# Side-chain swaps in a nanobody against a RelE/StbE toxin

A tyrosine set among lysines on a helix was the most distinctive residue of the site, which also included a second helix and a strand bearing hydrophobic side chains. The target was a bacterial mRNA interferase toxin of the RelE/StbE family, from a type II toxin-antitoxin system.

Target sequence: MREVIITSSFKKDYKRLKRSARYNMDELQKVVEQLSISILPLAQKYRDHSLTGNLNYCRECHIRPDWLFIYRLDENDLVLVRTGSHSDLSNLQNG

Starting nanobody (VHH): QVQLQESGGGLVQPGGSLRLSCAASGTSFLSLAVGWYRQAPGKERELVASIFPRGLTSYAESVEGRFTISRDNVKNTLYLQMNSLKPEDTAMYYCRDIVGDSWGQGTQVTVSS

In silico complex, binder last:
């Protein structure tokens, strides 16, 4: 079992998307659940891949084509880093 | 803002049972995962059990087979059924929604002969 750890940036992202009502948050919850119990690899439709640069050690998957989820997966932890559209994540600074 | 109230703790003998409850008020659980944590004197808080929105559960190895987490979405209440209690289970027990920012006050469970 992995402990799910949530960053302050992810909390802001999550609350923003939930408030907008454009996103079915069950879809993100399914992926978080799969990662927490080690159902890997994720299905191909999620296009899960490693990131580089400032987000090295993170992975990115696509909940929907324009709905990204960035996370880090350790042996004991699942860290939720960011989520949102390409525009949301290209224009926001992770504090 | 979610407010959480734990209840159901108490003093029990080894081998006994307790059922903890966690009522959410103000709003529904925000729900990526919700869980029970515990903290024994002099130790760090540890995750004991978690439940996901779709009903999948997970347990710490030390409690697997003895504890059962459940959730009633109609009542906005999280439960922890604790069976076959041991002195090592003595701790303050807390519930938490991982999207939420705060811990409740907790409920004390004491297992002693």
């Amino acid at each position: 079992m992995r402990e799910v750890i949530i960053t302050s940036s992810f909390k802001k992202d999550y609350k923003r998307l939930k408030r907008s009502a454009r996103y079915n948050m069950d879809e993100l919850q399914k992926v978080v659940e799969q990662l927490s119990i080690s159902i890997l690899p994720l299905a191909q439709k999620y296009r899960d891949h490693s990131l580089t640069g400032n987000l090295n050690y993170c992975r990115e998957c696509h909940i929907r084509p324009d709905w990204l989820f960035i996370y880090r997966l350790d042996e004991n932890d699942l860290v939720l880093v960011r989520t949102g559209s390409h525009s949301d994540l290209s224009n926001l600074q992770n504090g | 803002q979610v407010q959480l109230q734990e209840s159901g703790g108490g003093l029990v003998q080894p081998g006994g049972s307790l059922r903890l409850s966690c009522a959410a008020s103000g709003t529904s659980f925000l729900s990526l995962a919700v869980g029970w944590y515990r903290q024994a004197p002099g130790k760090e808080r540890e995750l004991v059990a978690s439940i996901f929105p779709r009903g999948l559960t997970s347990y710490a190895e030390s409690v697997e087979g003895r504890f059962t987490i459940s959730r009633d979405n109609v009542k906005n209440t999280l439960y922890l059924q604790m069976n076959s209690l041991k002195p090592e289970d003595t701790a303050m027990y807390y519930c938490r929604d991982i999207v939420g920012d705060s811990w409740g006050q907790g409920t004390q469970v004491t297992v002693s002969s």

All structures and binding effects were computed, so experiments might show something different. Numbering ran sequentially along each chain and followed no antibody scheme. Each variant was built on and compared with the reference, meaning the best design up to that point.

## 1. P53L and L56H

The CDR2 swaps P53L and L56H were predicted to be harmful. Binder Pro53 had rested against target Gln29, and Leu56 against target Glu33 and Ile37. The variant could not be placed reliably, although a looser loop or poorer nonpolar packing may have contributed.

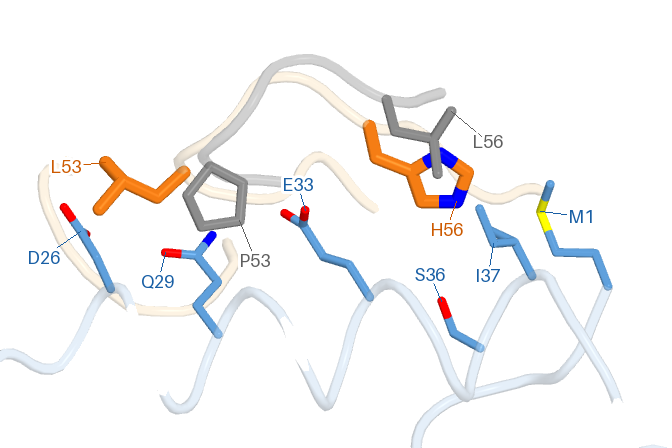
P53L and L56H, with old side chains in gray, new ones in orange and target residues, including Gln29, Glu33 and Ile37, in blue. Each close-up shows one of several predicted models, with close polar atoms joined by dashes; some don't hold up in repeat predictions, and the text doesn't count them.

## 2. S58G and G100S

The calculation favored S58G with G100S, and this variant became the reference. In CDR2, Ser58 had packed against target Met1, whereas Gly58 only grazed Met1 and Ile37. In CDR3, Ser100 brushed target Lys11 without the backbone hydrogen bond that Gly100 had made. Binder Phe52 traded target Val4 for Ile37, and binder Ser31 lost its backbone bond to target Gln29. Binder Arg96 no longer lay near target Lys11, so reduced charge repulsion may have outweighed the losses.

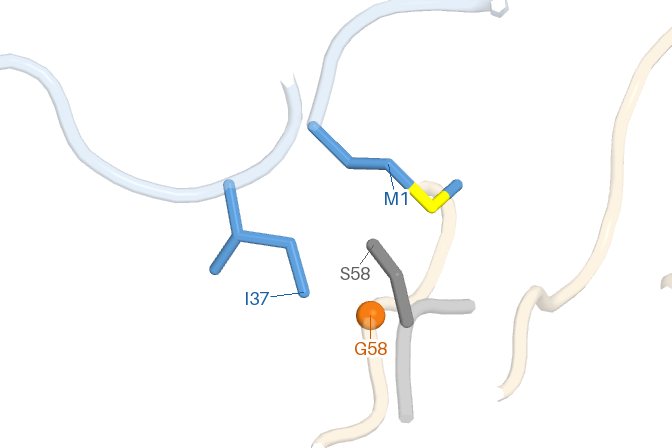
S58G beside target Met1 and Ile37.

## 3. I98Y

I98Y, in CDR3, was strongly disfavored by the calculation. Ile98 had leaned on target Val4, and no dependable binding arrangement emerged with tyrosine. The larger ring may not have fitted among the surrounding side chains of this design.

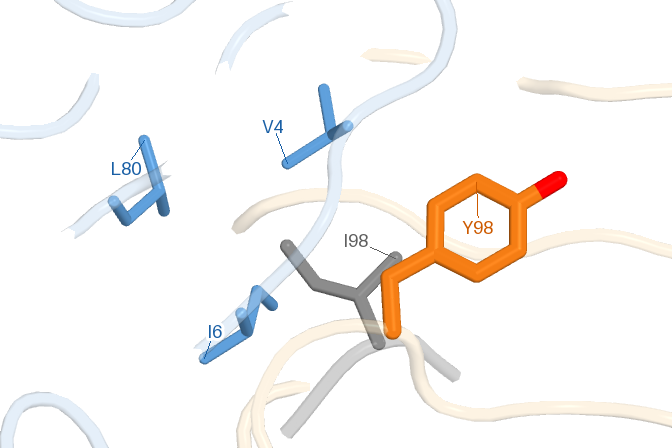
I98Y near target Val4, Ile6 and Leu80.

## 4. I98V and V99N

Together, I98V and V99N were predicted to be very harmful. The original CDR3 residues had touched target Val4 and Tyr14, respectively, while the new contacts were uncertain. Shortening one side chain and making the other polar plausibly removed useful hydrophobic surface.

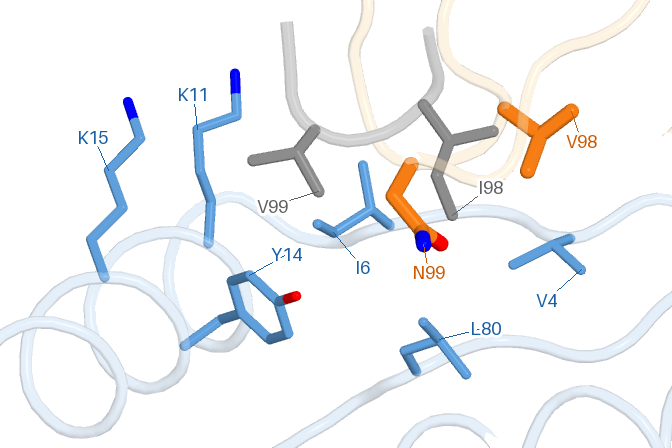
I98V and V99N laid onto the earlier design's pose, near target Val4, Ile6 and Tyr14.

## 5. S50Y and T57M

The pair S50Y and T57M was disfavored by the calculation. In CDR2, Ser50 had made only glancing contact with target Met1, as had Thr57 with target Ile37. The larger replacements may have crowded the interface, but the modelled complex was too uncertain to show this.

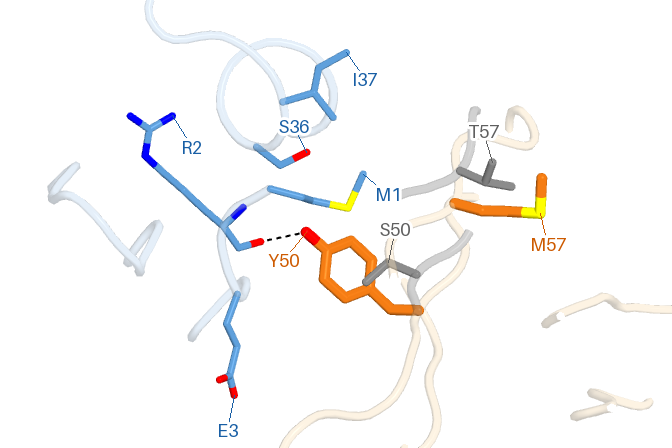
S50Y and T57M near target Met1, Ser36 and Ile37.

## 6. A33G and I98Y

Combining A33G with I98Y was predicted to be helpful, and both swaps were carried forward. Tyr98 lay against target Val4, as isoleucine had. Binder Ser31 gained packing with target Tyr14, a hydrogen bond to Lys18 and a backbone hydrogen bond to Gln29.

Position 33, in CDR1, had no consistent target contact before or after, yet it was the only difference from variant 3. Removing its methyl group may have made room for the tyrosine or let CDR1 settle differently.

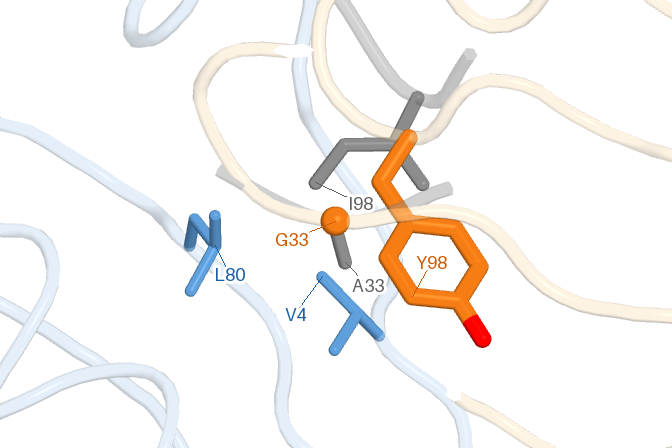
A33G and I98Y with target Val4 and Leu80.

## 7. P53N and Y98I

The calculation strongly disfavored P53N with Y98I. The new residues kept their predecessors' target partners, Gln29 and Val4. However, binder Ser31 lost its hydrogen bond to target Lys18, and binder Arg96 lost a salt bridge to target Glu3. This suggested an indirect effect on loop position, which could not be assigned to either swap.

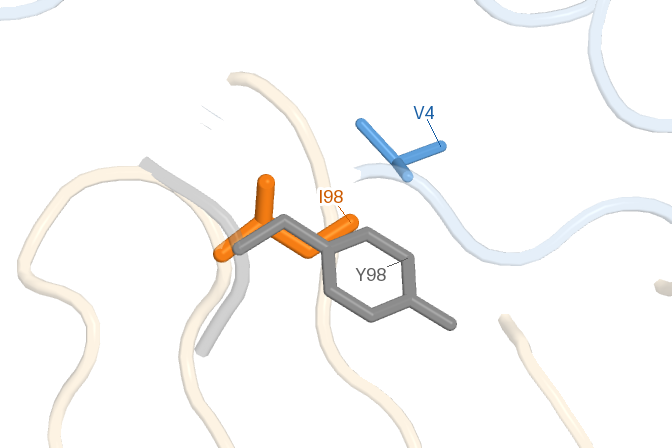
Y98I beside target Val4.

## 8. V99A

V99A was predicted to be harmless but no improvement, so the reference stood. In CDR3, Val99 had packed against target Tyr14, while Ala99 merely skimmed target Ile6 and Lys11. Binder Ser31 also lost contact with target Tyr14 and Lys18. Valine had apparently contributed little that alanine could not.

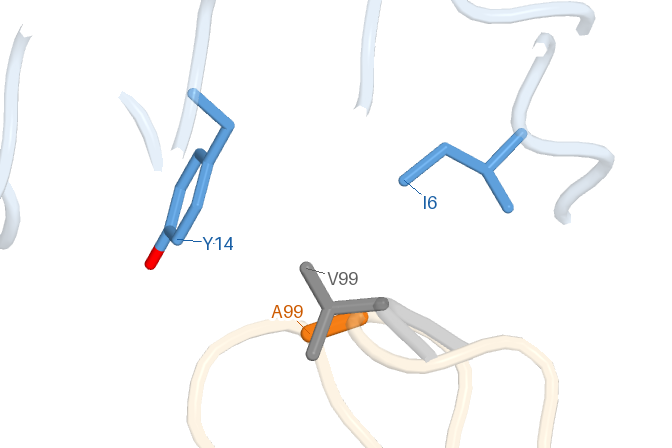
V99A near target Ile6 and Tyr14.

## 9. S31H and P53N

S31H with P53N was predicted to be very harmful. His31 made backbone hydrogen bonds to target Tyr14 and Gln29, but only packed against Lys18, to which serine had hydrogen-bonded. Asn53 stayed against target Gln29 and added a hydrogen bond. Packing was lost between position 31 and target Tyr14, framework Leu47 and target Glu3, and binder Asp101 and target Ile6. The new polar contacts seemingly did not compensate.

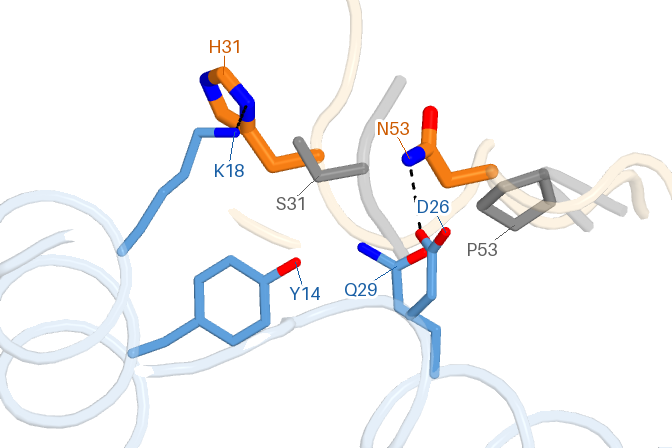
S31H and P53N with target Tyr14, Lys18, Asp26 and Gln29.

## 10. V99F

V99F was favored by the calculation and entered the reference. Where valine had met only target Tyr14, Phe99 reached Ile6, Lys11, Tyr14 and Lys15. Lysines have long nonpolar stems, so this patch probably suited a broad aromatic ring despite its charge. The gain came even though binder Ser31 lost its bond to target Lys18 and binder Leu32 drew away from target Tyr14 and Gln29.

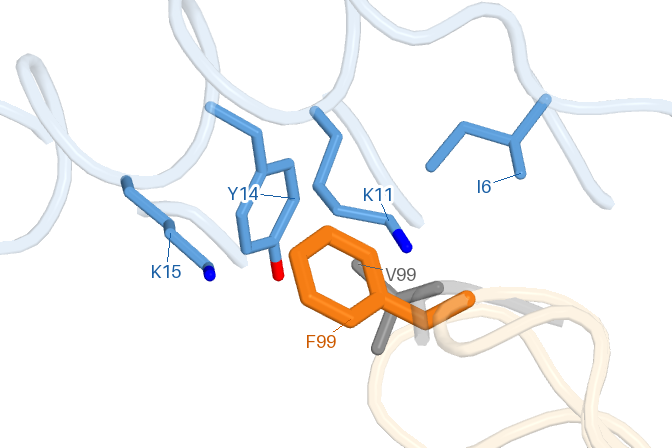
V99F among target Ile6, Lys11, Tyr14 and Lys15.

## 11. S50W and Y98F

The swaps S50W and Y98F were heavily disfavored by the calculation. Trp50 reached beyond serine's light touch to pack against target Met1, Val4 and Ser36. Meanwhile, Phe98 only grazed target Val4 and Ile6, and binder Leu47 left target Glu3. The indole may have displaced its neighbors, though losing the tyrosine hydroxyl could also have mattered.

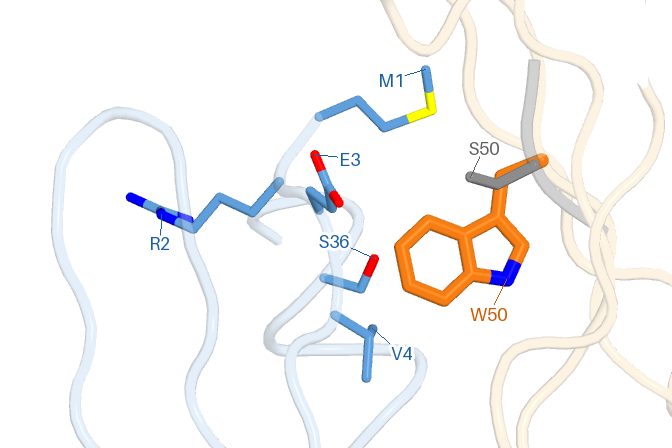
S50W near target Met1, Glu3, Val4 and Ser36.

## 12. S50F

On its own, S50F was predicted to be very harmful. Phe50 pressed against target Met1 and Ile37, but binder Leu47 again lost target Glu3. In CDR1, Leu32 moved from target Val32 to Ile6, and Leu30 gained a backbone bond to target Gln29. Along with the tyrosine and tryptophan results, this suggested that bulk at position 50 disturbed the binder's seating.

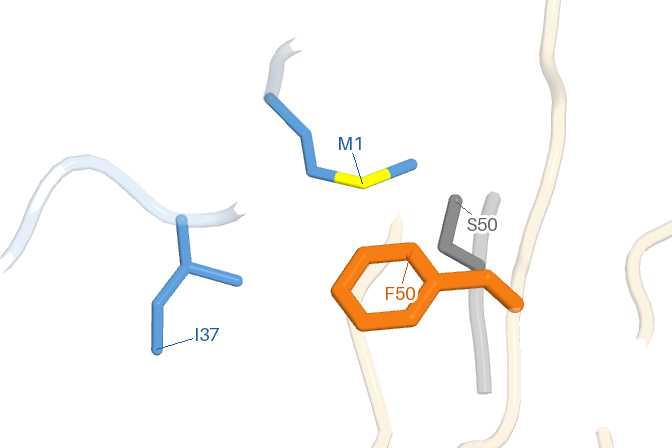
S50F beside target Met1 and Ile37.

## 13. L56Y and Y98I

The calculation disfavored L56Y with Y98I. Tyr56 retained the packing against target Glu33 and Ile37, and Ile98 that against target Val4, while binder Leu32 exchanged target Val32 for Tyr14. These modest shifts did not explain the result.

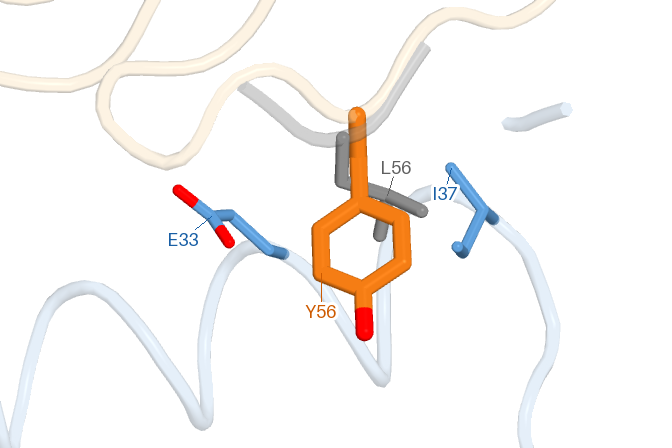
L56Y beside target Glu33 and Ile37.

## 14. Y98R and F99Y

Y98R with F99Y was predicted to be highly harmful. Arg98 still met target Val4, placing a charge beside a hydrophobic side chain. Tyr99 kept most of phenylalanine's contacts and added a backbone bond to target Lys11, but lost Ile6. Binder Arg54 exchanged its salt bridge with target Glu33 for a backbone hydrogen bond, and binder Arg96 lost its bond to the target Val4 backbone. Either the new charge or these losses could have been responsible.

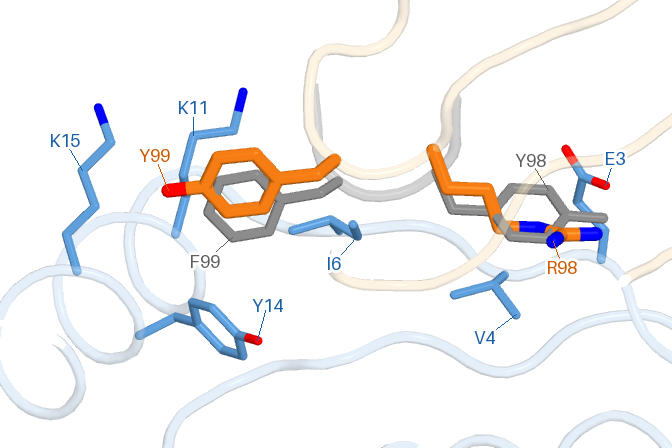
Y98R and F99Y near target Val4, Ile6, Lys11 and Tyr14.

## 15. L56K and F99D

The calculation strongly disfavored L56K with F99D. No trustworthy placement was found. Both swaps put charges where hydrophobic residues had packed, Leu56 against target Glu33 and Ile37, and Phe99 around target Tyr14. Nearby opposite charges on the target were apparently not enough to offset that change.

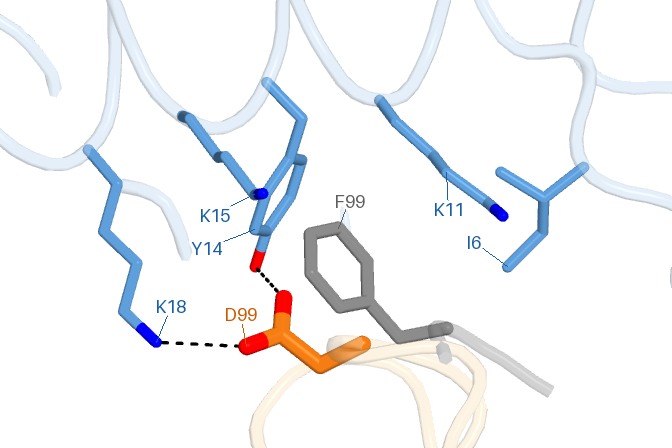
F99D with target Ile6, Lys11, Tyr14, Lys15 and Lys18.

## 16. F99V and S100R

Pairing F99V with S100R was predicted to be very harmful. Val99 kept only target Tyr14, and binder Arg54 lost its salt bridge to target Glu33. Arg100 gained a backbone bond to target Lys11, and binder Leu32 gained packing against target Phe10, Tyr14 and Gln29. Losing the ring, perhaps compounded by positive charge near the target's lysines, seemed to outweigh those gains.

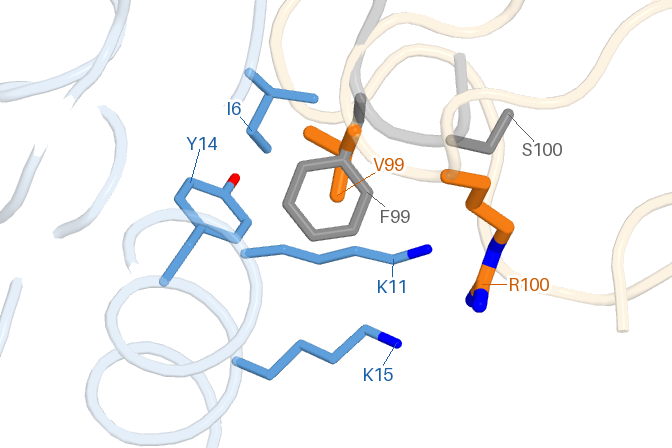
F99V and S100R near target Ile6, Lys11, Tyr14 and Lys15.

## 17. S31W and V34A

The CDR1 swaps S31W and V34A were predicted to be helpful and were kept. Trp31 preserved serine's contact with target Tyr14 and backbone bond to Gln29, and also lay against Lys18. Position 34 had no lasting target contact in either form. Binder Leu32 moved from target Val32 to Tyr14, and framework Tyr37 lost a hydrogen bond to target Glu3. Wider coverage by the indole was a plausible cause, although its effect was not separated from that of V34A.

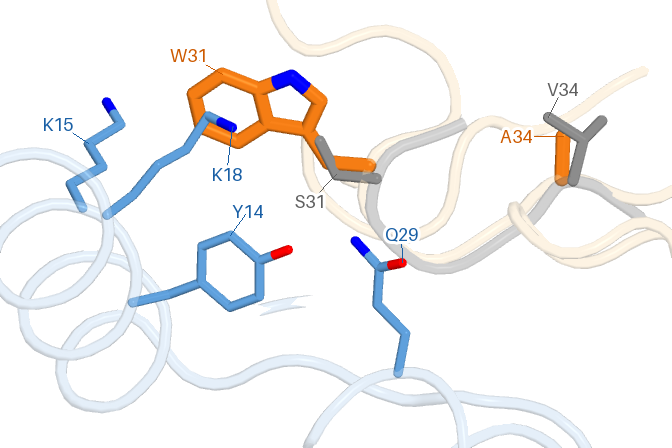
S31W and V34A with target Tyr14, Lys15, Lys18 and Gln29.

## The final design and the target's preferences

Variant 17 was the best design overall, carrying S31W, A33G, V34A, S58G, I98Y, V99F and G100S. The calculation strongly favored it over the start and modelled its interface with confidence.

Final sequence: QVQLQESGGGLVQPGGSLRLSCAASGTSFLWLGAGWYRQAPGKERELVASIFPRGLTGYAESVEGRFTISRDNVKNTLYLQMNSLKPEDTAMYYCRDYFSDSWGQGTQVTVSS

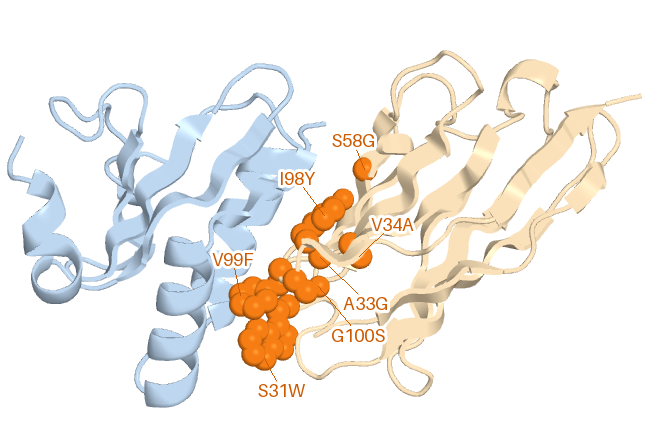
The whole final complex, with the target in pale blue, the binder in pale orange and side chains that differ from the start as orange spheres.

The predictions favored aromatic binder residues around target Tyr14 and its neighboring lysines, most clearly Phe99 and, in combination with Ala34, Trp31. Against target Val4 they favored Tyr98, provided that Gly33 accompanied it. In CDR2, nonpolar Phe52, Pro53 and Leu56 covered the target helix from Gln29 to Ile37, although Phe52 was never varied and the others were changed only in pairs. Binder Arg54 and Arg96, also unvaried, supplied salt bridges to target Glu33 and Glu3.

The calculation disfavored bulky rings in place of the small Ser50, along with every combination that put a charged side chain at binder position 56, 98, 99 or 100. Overall, it preferred hydrophobic packing where the site had room, and extra contacts alone did not ensure better predicted binding.